# Shaping a minibinder against a SET domain-containing protein

Our target is a SET domain-containing protein, or possibly one domain of it: MYRPLPNNLTIDKSKIDGLGLFATKKIDKNTNLGISHIKYKSGFFHQDYIRTPLGAFVNHSENPNCCLVRDGDLNYLKVIEDIKTNDELTTKYTLYQLGTKL

Our starting binder has 92 residues: HRYRVETPDGRIVELTLLELAAYEGFGREDIEAYEREIGRPLTEEELREKVRFKSAFFDILFRRKGVSSFTDLEVSEEELREVERETEEILS

The predicted pose of the binder on its target:
Amino acid sequence: MYRPLPNNLTIDKSKIDGLGLFATKKIDKNTNLGISHIKYKSGFFHQDYIRTPLGAFVNHSENPNCCLVRDGDLNYLKVIEDIKTNDELTTKYTLYQLGTKL
Amino acid sequence: HRYRVETPDGRIVELTLLELAAYEGFGREDIEAYEREIGRPLTEEELREKVRFKSAFFDILFRRKGVSSFTDLEVSEEELREVERETEEILS
């Protein structure tokens, strides 16, 4: 069965913007959380990528605890510092990773 | 309207349509990009259609790939095109 989010993450109200991603347990630095974006030109969404629930809920921060890592057409959400239970996960988008802006 | 969703940590939350769209990976940025292209706001029905499509798309993709989450997924452009085509057929 398809699960939008892995078991170590959930959604909740963000202090940053709307809903955000939150850890349900401790997450070690360097953990790969999964695909946030897939480069793919879709006629359905009129976009050059497919966003996943991870990509849709992760909020931007100038002091992030995650980053986006590109591997070909895939962008992964990767943890860059230890995350405690109930911390909000955040990333900093760059123009070169997605070709889009927030 | 509000939509009931069970979160991964077992809570039942009530989401607006916009929040449900994000839960299927069609977030605010995706909506704004589409609205900019068409020159008008999406209607609620149009947004529901995109959410339904995205949900079906991911269900089909994960079934074909034999995985259950984006953590484990590897996929090619050809596979995505096949999944999109199948999704269109099922929802037509």
């Amino acid at each position: 069965m398809y699960r939008p989010l892995p078991n170590n993450l959930t959604i909740d109200k963000s202090k940053i913007d709307g809903l955000g991603l939150f850890a349900t347990k401790k997450i070690d630095k360097n953990t790969n959380l999964g695909i946030s974006h897939i480069k793919y030109k879709s006629g359905f969404f009129h976009q050059d990528y497919i966003r996943t629930p991870l990509g849709a809920f992760v909020n931007h921060s100038e002091n992030p605890n995650c980053c986006l890592v590109r591997d070909g057409d895939l962008n992964y959400l990767k943890v860059i510092e230890d995350i405690k239970t109930n911390d909000e996960l955040t990333t900093k988008y760059t123009l070169y990773q997605l070709g889009t802006k927030l | 309207h509000r939509y009931r969703v069970e979160t991964p940590d077992g809570r039942i939350v009530e989401l607006t349509l916009l929040e449900l769209a994000a839960y299927e990976g069609f977030g605010r940025e995706d909506i704004e990009a589409y609205e900019r292209e068409i020159g008008r706001p999406l209607t609620e029905e149009e947004l529901r259609e995109k959410v339904r499509f995205k949900s079906a798309f991911f269900d089909i993709l994960f079934r074909r790939k034999g995985v259950s989450s984006f953590t484990d997924l590897e996929v090619s452009e050809e596979e995505l095109r096949e999944v999109e085509r199948e999704t269109e057929e099922i929802l037509s």

The site takes in the target's N-terminal stretch, a loop around Phe44 and His46, and a largely hydrophobic surface including Ile35, Ile50 and Phe57. Every structure and binding effect you will see is computed by a predictive model, and none is measured. Each round makes one swap in the parent, our best binder so far.

## Round 1: p.Phe58Tyr

We begin in binder helix 3, where Phe58 rests against target Tyr2 and Ile50. Tyrosine here is predicted to impair binding. It keeps those contacts and hydrogen-bonds to the target's Arg51 backbone, but binder Arg81 loses its hydrogen bonds. Accommodating the hydroxyl may cost more than it returns.

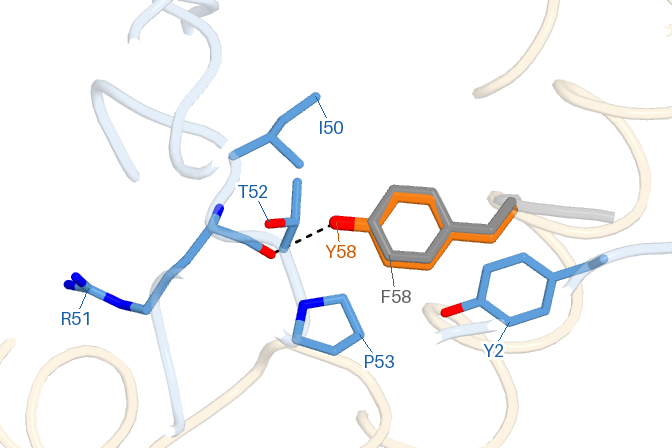
Binder p.Phe58Tyr, with the old side chain gray, the new one orange, and target residues, including Tyr2, Ile50 and Arg51, blue. In every panel, a dashed line is a polar contact in that particular model; the discussion ignores those that don't recur across predictions.

## Round 2: p.Val13Lys

Val13, on binder strand 2, has no lasting contact with the target. Lysine is predicted to be advantageous, giving us a new parent. It lies against target Ile11, hydrogen-bonds to that backbone and forms a salt bridge with target Asp12. Its reach and charge probably both help.

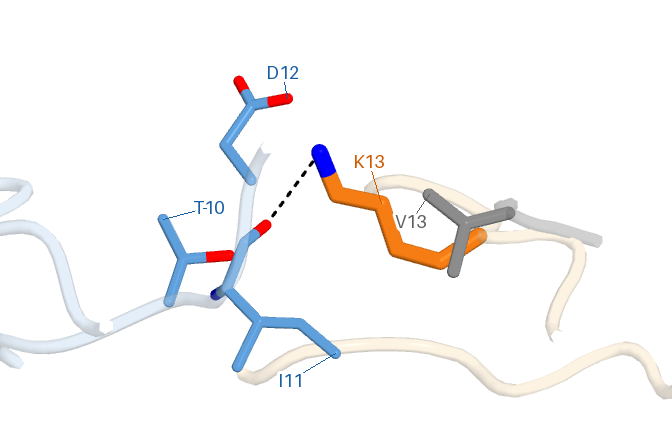
Binder p.Val13Lys beside target Thr10, Ile11 and Asp12.

## Round 3: p.Asp9Glu

Now we lengthen Asp9, a binder loop residue touching target Thr24. Glutamate is predicted to be damaging. It gains a hydrogen bond to target Thr10, while binder Thr7 loses its own and binder Lys13 stops leaning on target Ile11. The longer side chain may displace better interactions.

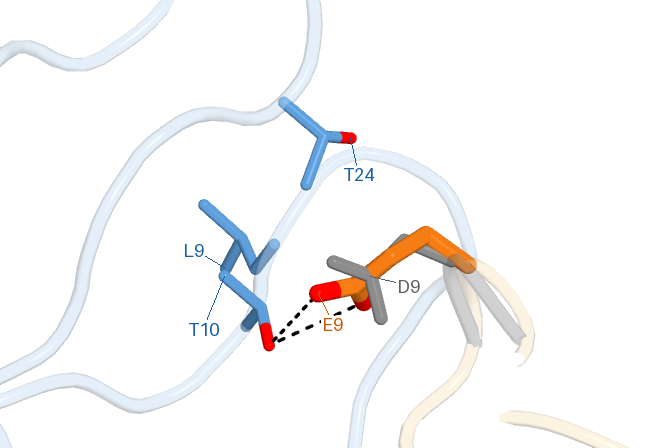
Binder p.Asp9Glu with target Leu9, Thr10 and Thr24.

## Round 4: p.Val51Ile

In binder helix 3, Val51 makes no persistent target contact. Swapping in isoleucine is predicted to improve binding, and we carry it forward. Isoleucine finds no steady partner on the target either, so the contacts leave this gain unexplained.

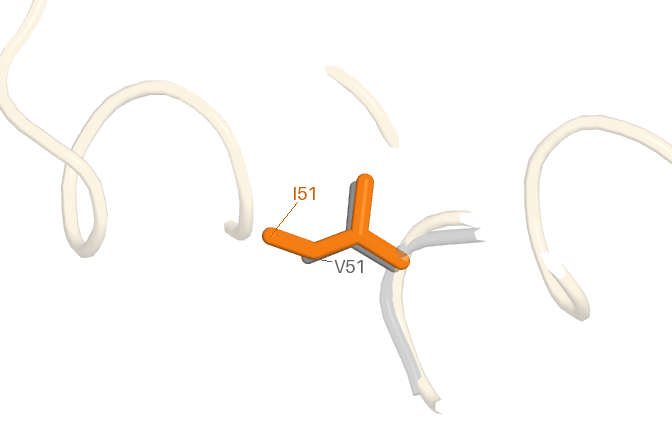
Binder p.Val51Ile, with no target residue near enough to draw.

## Round 5: p.Phe70Tyr

From a binder loop, Phe70 nestles among target Tyr2, Ile35, Thr52 and Pro53, and shares a backbone hydrogen bond with Ile35. Adding a hydroxyl is predicted to be severely damaging. The ring trades target Tyr2 for Pro4, and the backbone bond disappears, suggesting that tyrosine cannot sit as phenylalanine does.

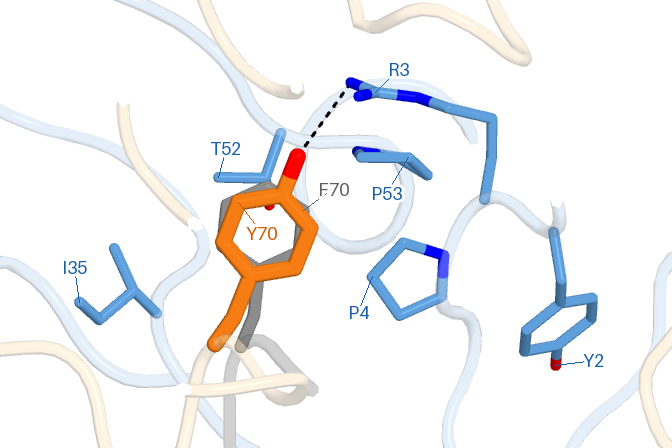
Binder p.Phe70Tyr among target Tyr2, Pro4, Ile35, Thr52 and Pro53.

## Round 6: p.Pro8Phe

Binder Pro8 sits in a loop against target Leu5, Pro6 and Asn7. Phenylalanine is predicted to impair binding greatly. It reaches target Arg3 and leaves Leu5, while binder Thr7, Asp9 and Tyr23 all lose contacts. The loop probably benefits from proline's compact, rigid shape.

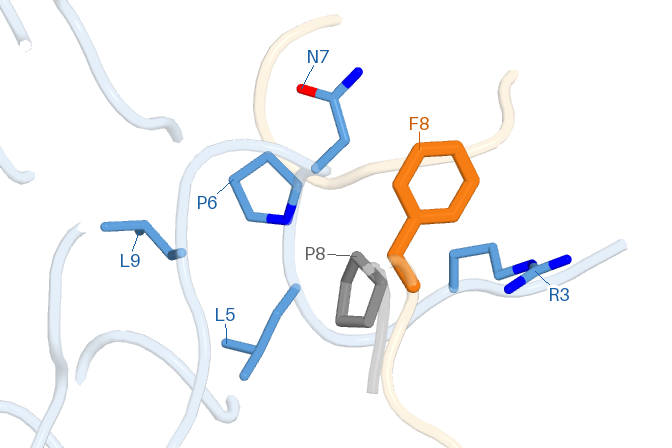
Binder p.Pro8Phe near target Arg3, Leu5, Pro6 and Asn7.

## Round 7: p.Leu80Phe

Over in binder helix 4, Leu80 touches target Tyr40 and Ile50. An aromatic ring here is predicted to be highly damaging. Phenylalanine keeps Tyr40 but exchanges Ile50 for target Ile38, so it may fit poorly where branched leucine sits comfortably.

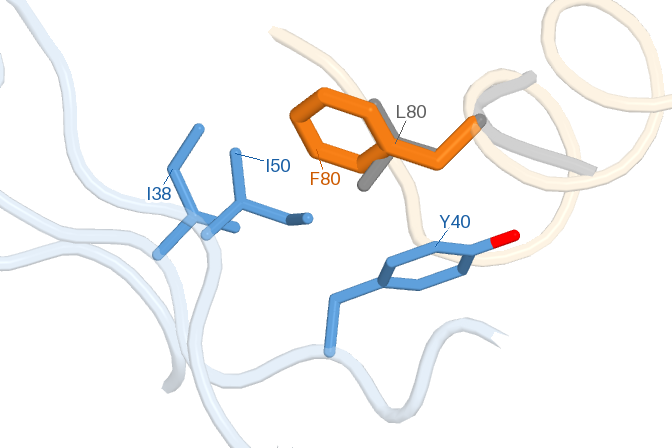
Binder p.Leu80Phe with target Ile38, Tyr40 and Ile50.

## Round 8: p.Ala22Asp

Ala22, in binder helix 1, meets target Phe57. Aspartate is predicted to impair binding sharply. It touches target Ala56 as well as Phe57, and binder Arg28 loses its salt bridge to target Asp17. A likely problem is the cost of stripping water from a charge beside nonpolar side chains.

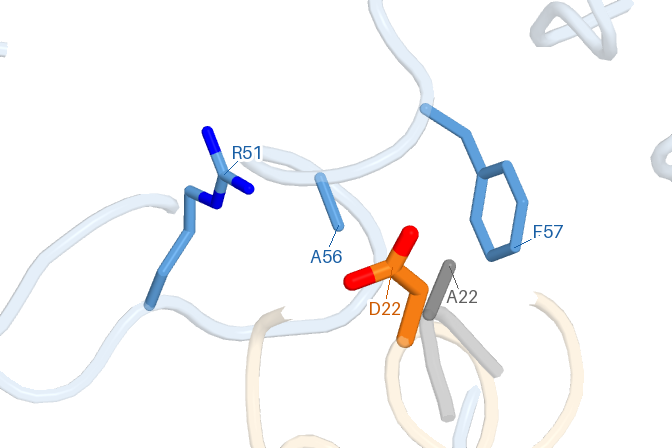
Binder p.Ala22Asp beside target Arg51, Ala56 and Phe57.

## Round 9: p.Glu29Lys

Next we reverse a charge in binder helix 2, where Glu29 only grazes target Gln47 and Arg51. The reversal is predicted to be damaging. Lysine's backbone hydrogen-bonds to Gln47, but the residue lies against Arg51, where like charges plausibly repel.

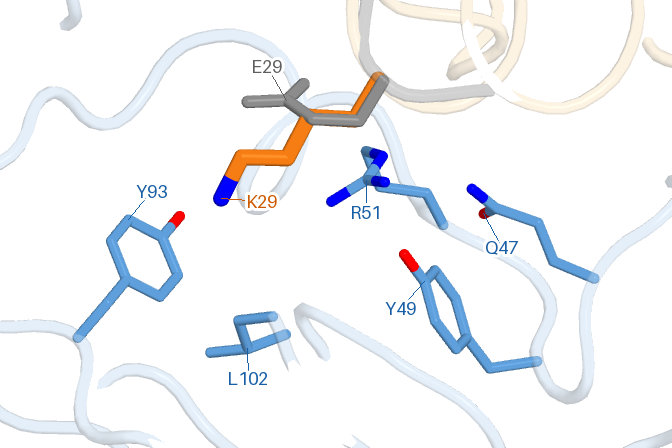
Binder p.Glu29Lys near target Gln47, Tyr49 and Arg51.

## Round 10: p.Asp59Arg

Asp59, in binder helix 3, just brushes target Tyr2. Arginine is predicted to improve binding and joins the parent. It settles against Tyr2, and binder Asp30 gains a hydrogen bond to target Tyr49. Arginine often pairs well with aromatic rings, which may explain the benefit.

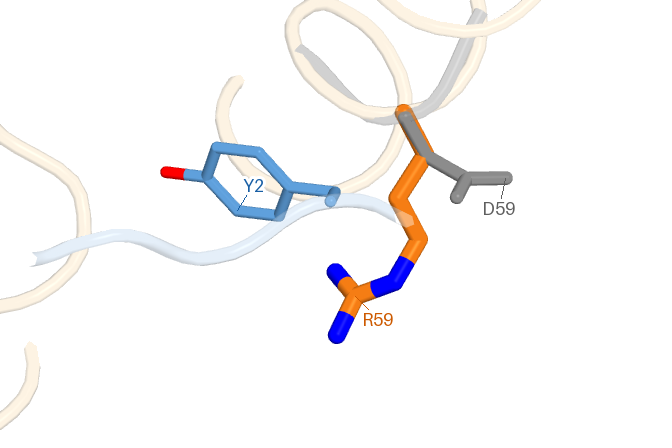
Binder p.Asp59Arg beside target Tyr2.

## Round 11: p.Ser68Glu

Binder loop residue Ser68 holds target Arg3 through hydrogen bonds, including a backbone pairing. Glutamate is predicted to be tolerated, without gain, so the parent stands. It keeps that pairing, forms a salt bridge with Arg3 and engages target Met1. Losses elsewhere, including binder Phe70's packing against target Ile35, may offset these additions.

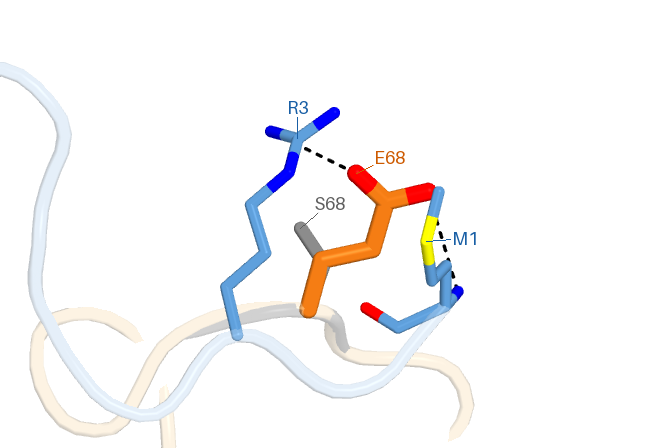
Binder p.Ser68Glu with target Met1 and Arg3.

## Round 12: p.Asp30Arg

Back in binder helix 2, Asp30 hydrogen-bonds to target Gln47 and Tyr49 and forms a salt bridge with target Arg51. Arginine is predicted to be severely damaging. It retains only a packing contact with Gln47, and other binder contacts with the target's Phe44–His46 stretch fall away. This network apparently depends on a short, acidic side chain.

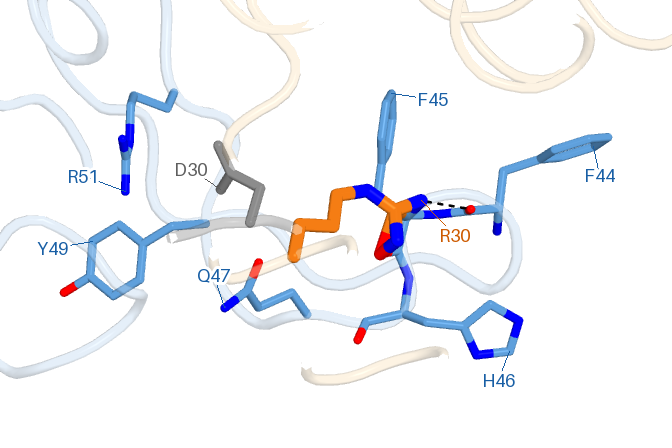
Binder p.Asp30Arg near target His46, Gln47, Tyr49 and Arg51.

## Round 13: p.Arg81Val

Arg81, in binder helix 4, lies along target Tyr40, hydrogen-bonding to it and to the target's Lys41 backbone. Valine is predicted to leave binding about the same, and we keep the parent. The contact with Tyr40 survives without the hydrogen bonds, suggesting that they contribute little.

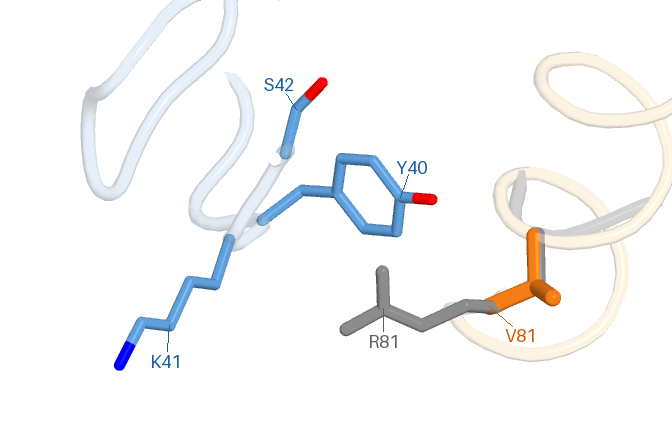
Binder p.Arg81Val with target Tyr40, Lys41 and Ser42.

## Round 14: p.Ala22Met

We return to binder Ala22, against target Phe57. Methionine is predicted to be tolerated, with no advantage to carry forward. It covers target Ala56 too, while binder Asp30 loses contacts with target Gln47 and Arg51. There seems to be room here, which points to charge rather than size as aspartate's problem.

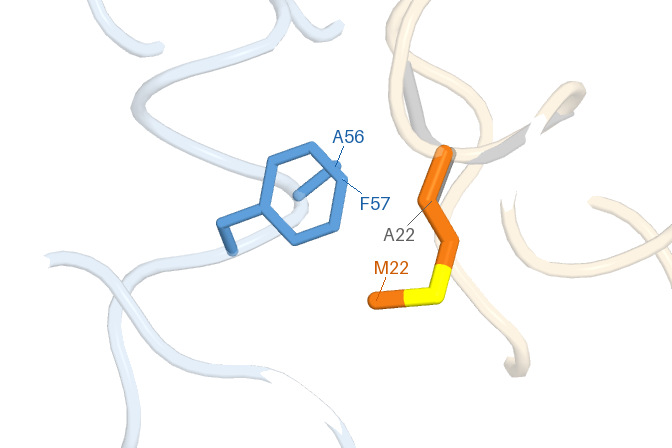
Binder p.Ala22Met beside target Ala56 and Phe57.

## Round 15: p.Tyr34Glu

Tyr34, in binder helix 2, leans on target Phe45 and His46. With glutamate, predicted binding is essentially unchanged, so tyrosine stays. Glutamate keeps both neighbours and adds hydrogen bonds to His46. That gain is perhaps cancelled as binder Asp30 releases target Tyr49 and binder Leu80 leaves target Ile50.

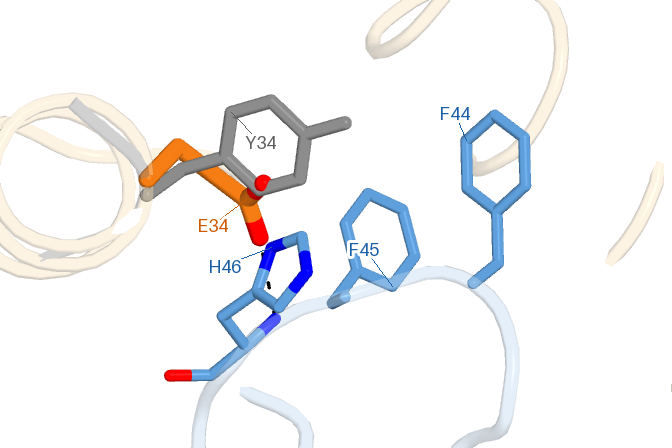
Binder p.Tyr34Glu with target Phe44, Phe45 and His46.

## Round 16: p.Lys50Phe

From binder helix 3, Lys50 touches target Phe44 and hydrogen-bonds to its backbone. Phenylalanine is predicted to be neutral and is not kept. It loses the hydrogen bond but still meets Phe44, so nonpolar contact may suffice here.

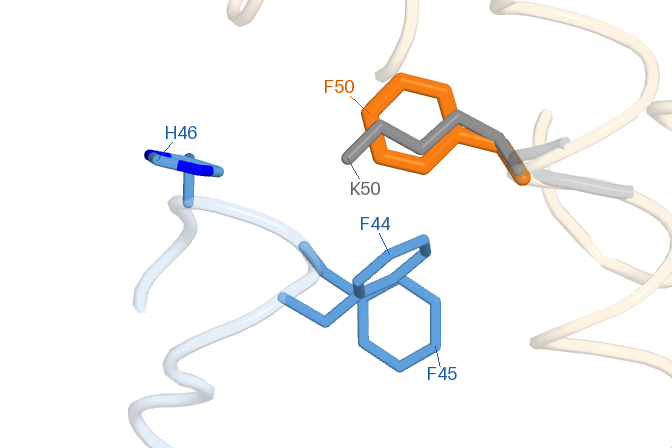
Binder p.Lys50Phe near target Phe44, Phe45 and His46.

## Round 17: p.Ala22Leu

Now leucine replaces binder Ala22, the helix 1 neighbour of target Phe57. The swap is predicted to be tolerated, though no better than the parent, which stands. Like methionine, leucine reaches target Ala56 and Phe57 while binder Asp30 loses contacts. The gains and losses may roughly balance.

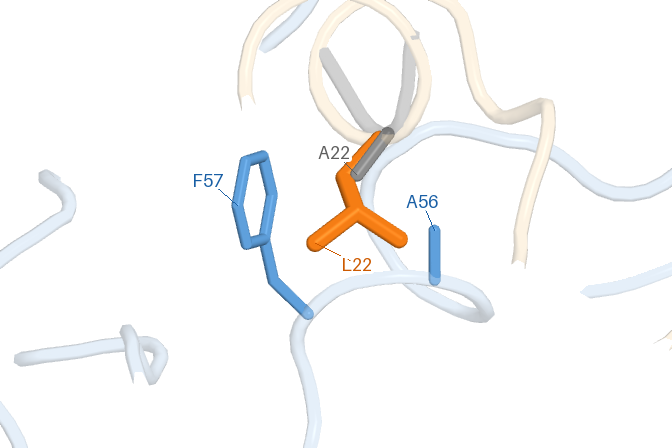
Binder p.Ala22Leu beside target Ala56 and Phe57.

## Round 18: p.Leu15Ser

On binder strand 2, Leu15 rests against target Ile11. Serine is predicted to impair binding severely. It holds no stable target contact, binder Pro8 shifts toward target Ile11, and binder Thr7 loses its hydrogen bond to target Thr10. Removing leucine probably leaves a hydrophobic gap around which the interface rearranges.

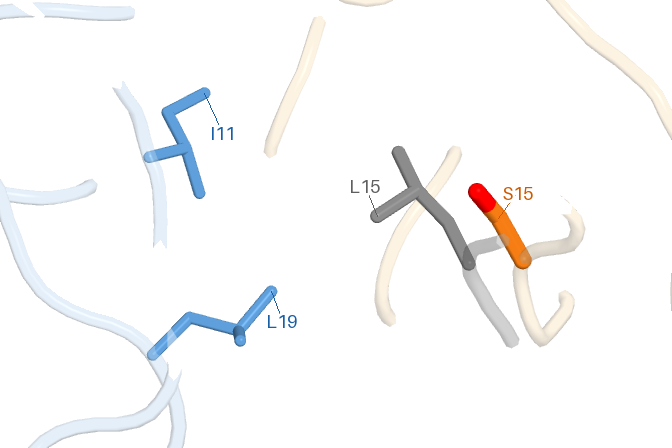
Binder p.Leu15Ser with target Ile11 and Leu19.

## Together: p.Val13Lys, p.Val51Ile and p.Asp59Arg

Our best design carries these three swaps: HRYRVETPDGRIKELTLLELAAYEGFGREDIEAYEREIGRPLTEEELREKIRFKSAFFRILFRRKGVSSFTDLEVSEEELREVERETEEILS

Together they are predicted to improve binding greatly over the start, and the interface is modelled with confidence.

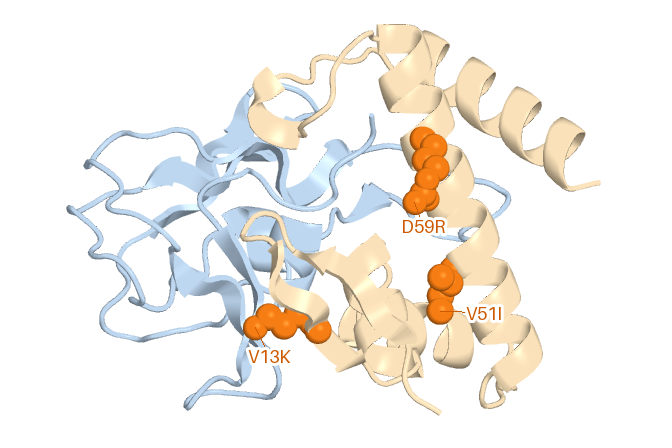
The final complex, with the target pale blue, the binder pale orange, and side chains that differ from the start as orange spheres.

So what does this target want? The predictions favor closely fitting nonpolar side chains on the binder: Pro8 against the target's N-terminal loop, Leu15 on target Ile11, Phe58 and Leu80 on target Ile50, and Phe70 between target Tyr2 and Ile35. They also favor complementary charges, with binder Asp30 and Glu29 facing target Arg51, and binder Lys13 facing target Asp12. Binder Arg59 is preferred beside target Tyr2, and binder Ile51 helps for reasons the contacts do not reveal.

Binder positions 34, 50, 68 and 81 accept the swaps tried, and position 22 accepts larger nonpolar side chains, all without predicted gain. The predictions argue against hydroxyls on the binder's rings at 58 and 70, phenylalanine at 8 or 80, a longer acid at 9, serine at 15, an acid at 22, and positive charge at 29 or 30. They favor new contacts that leave these existing anchors in place.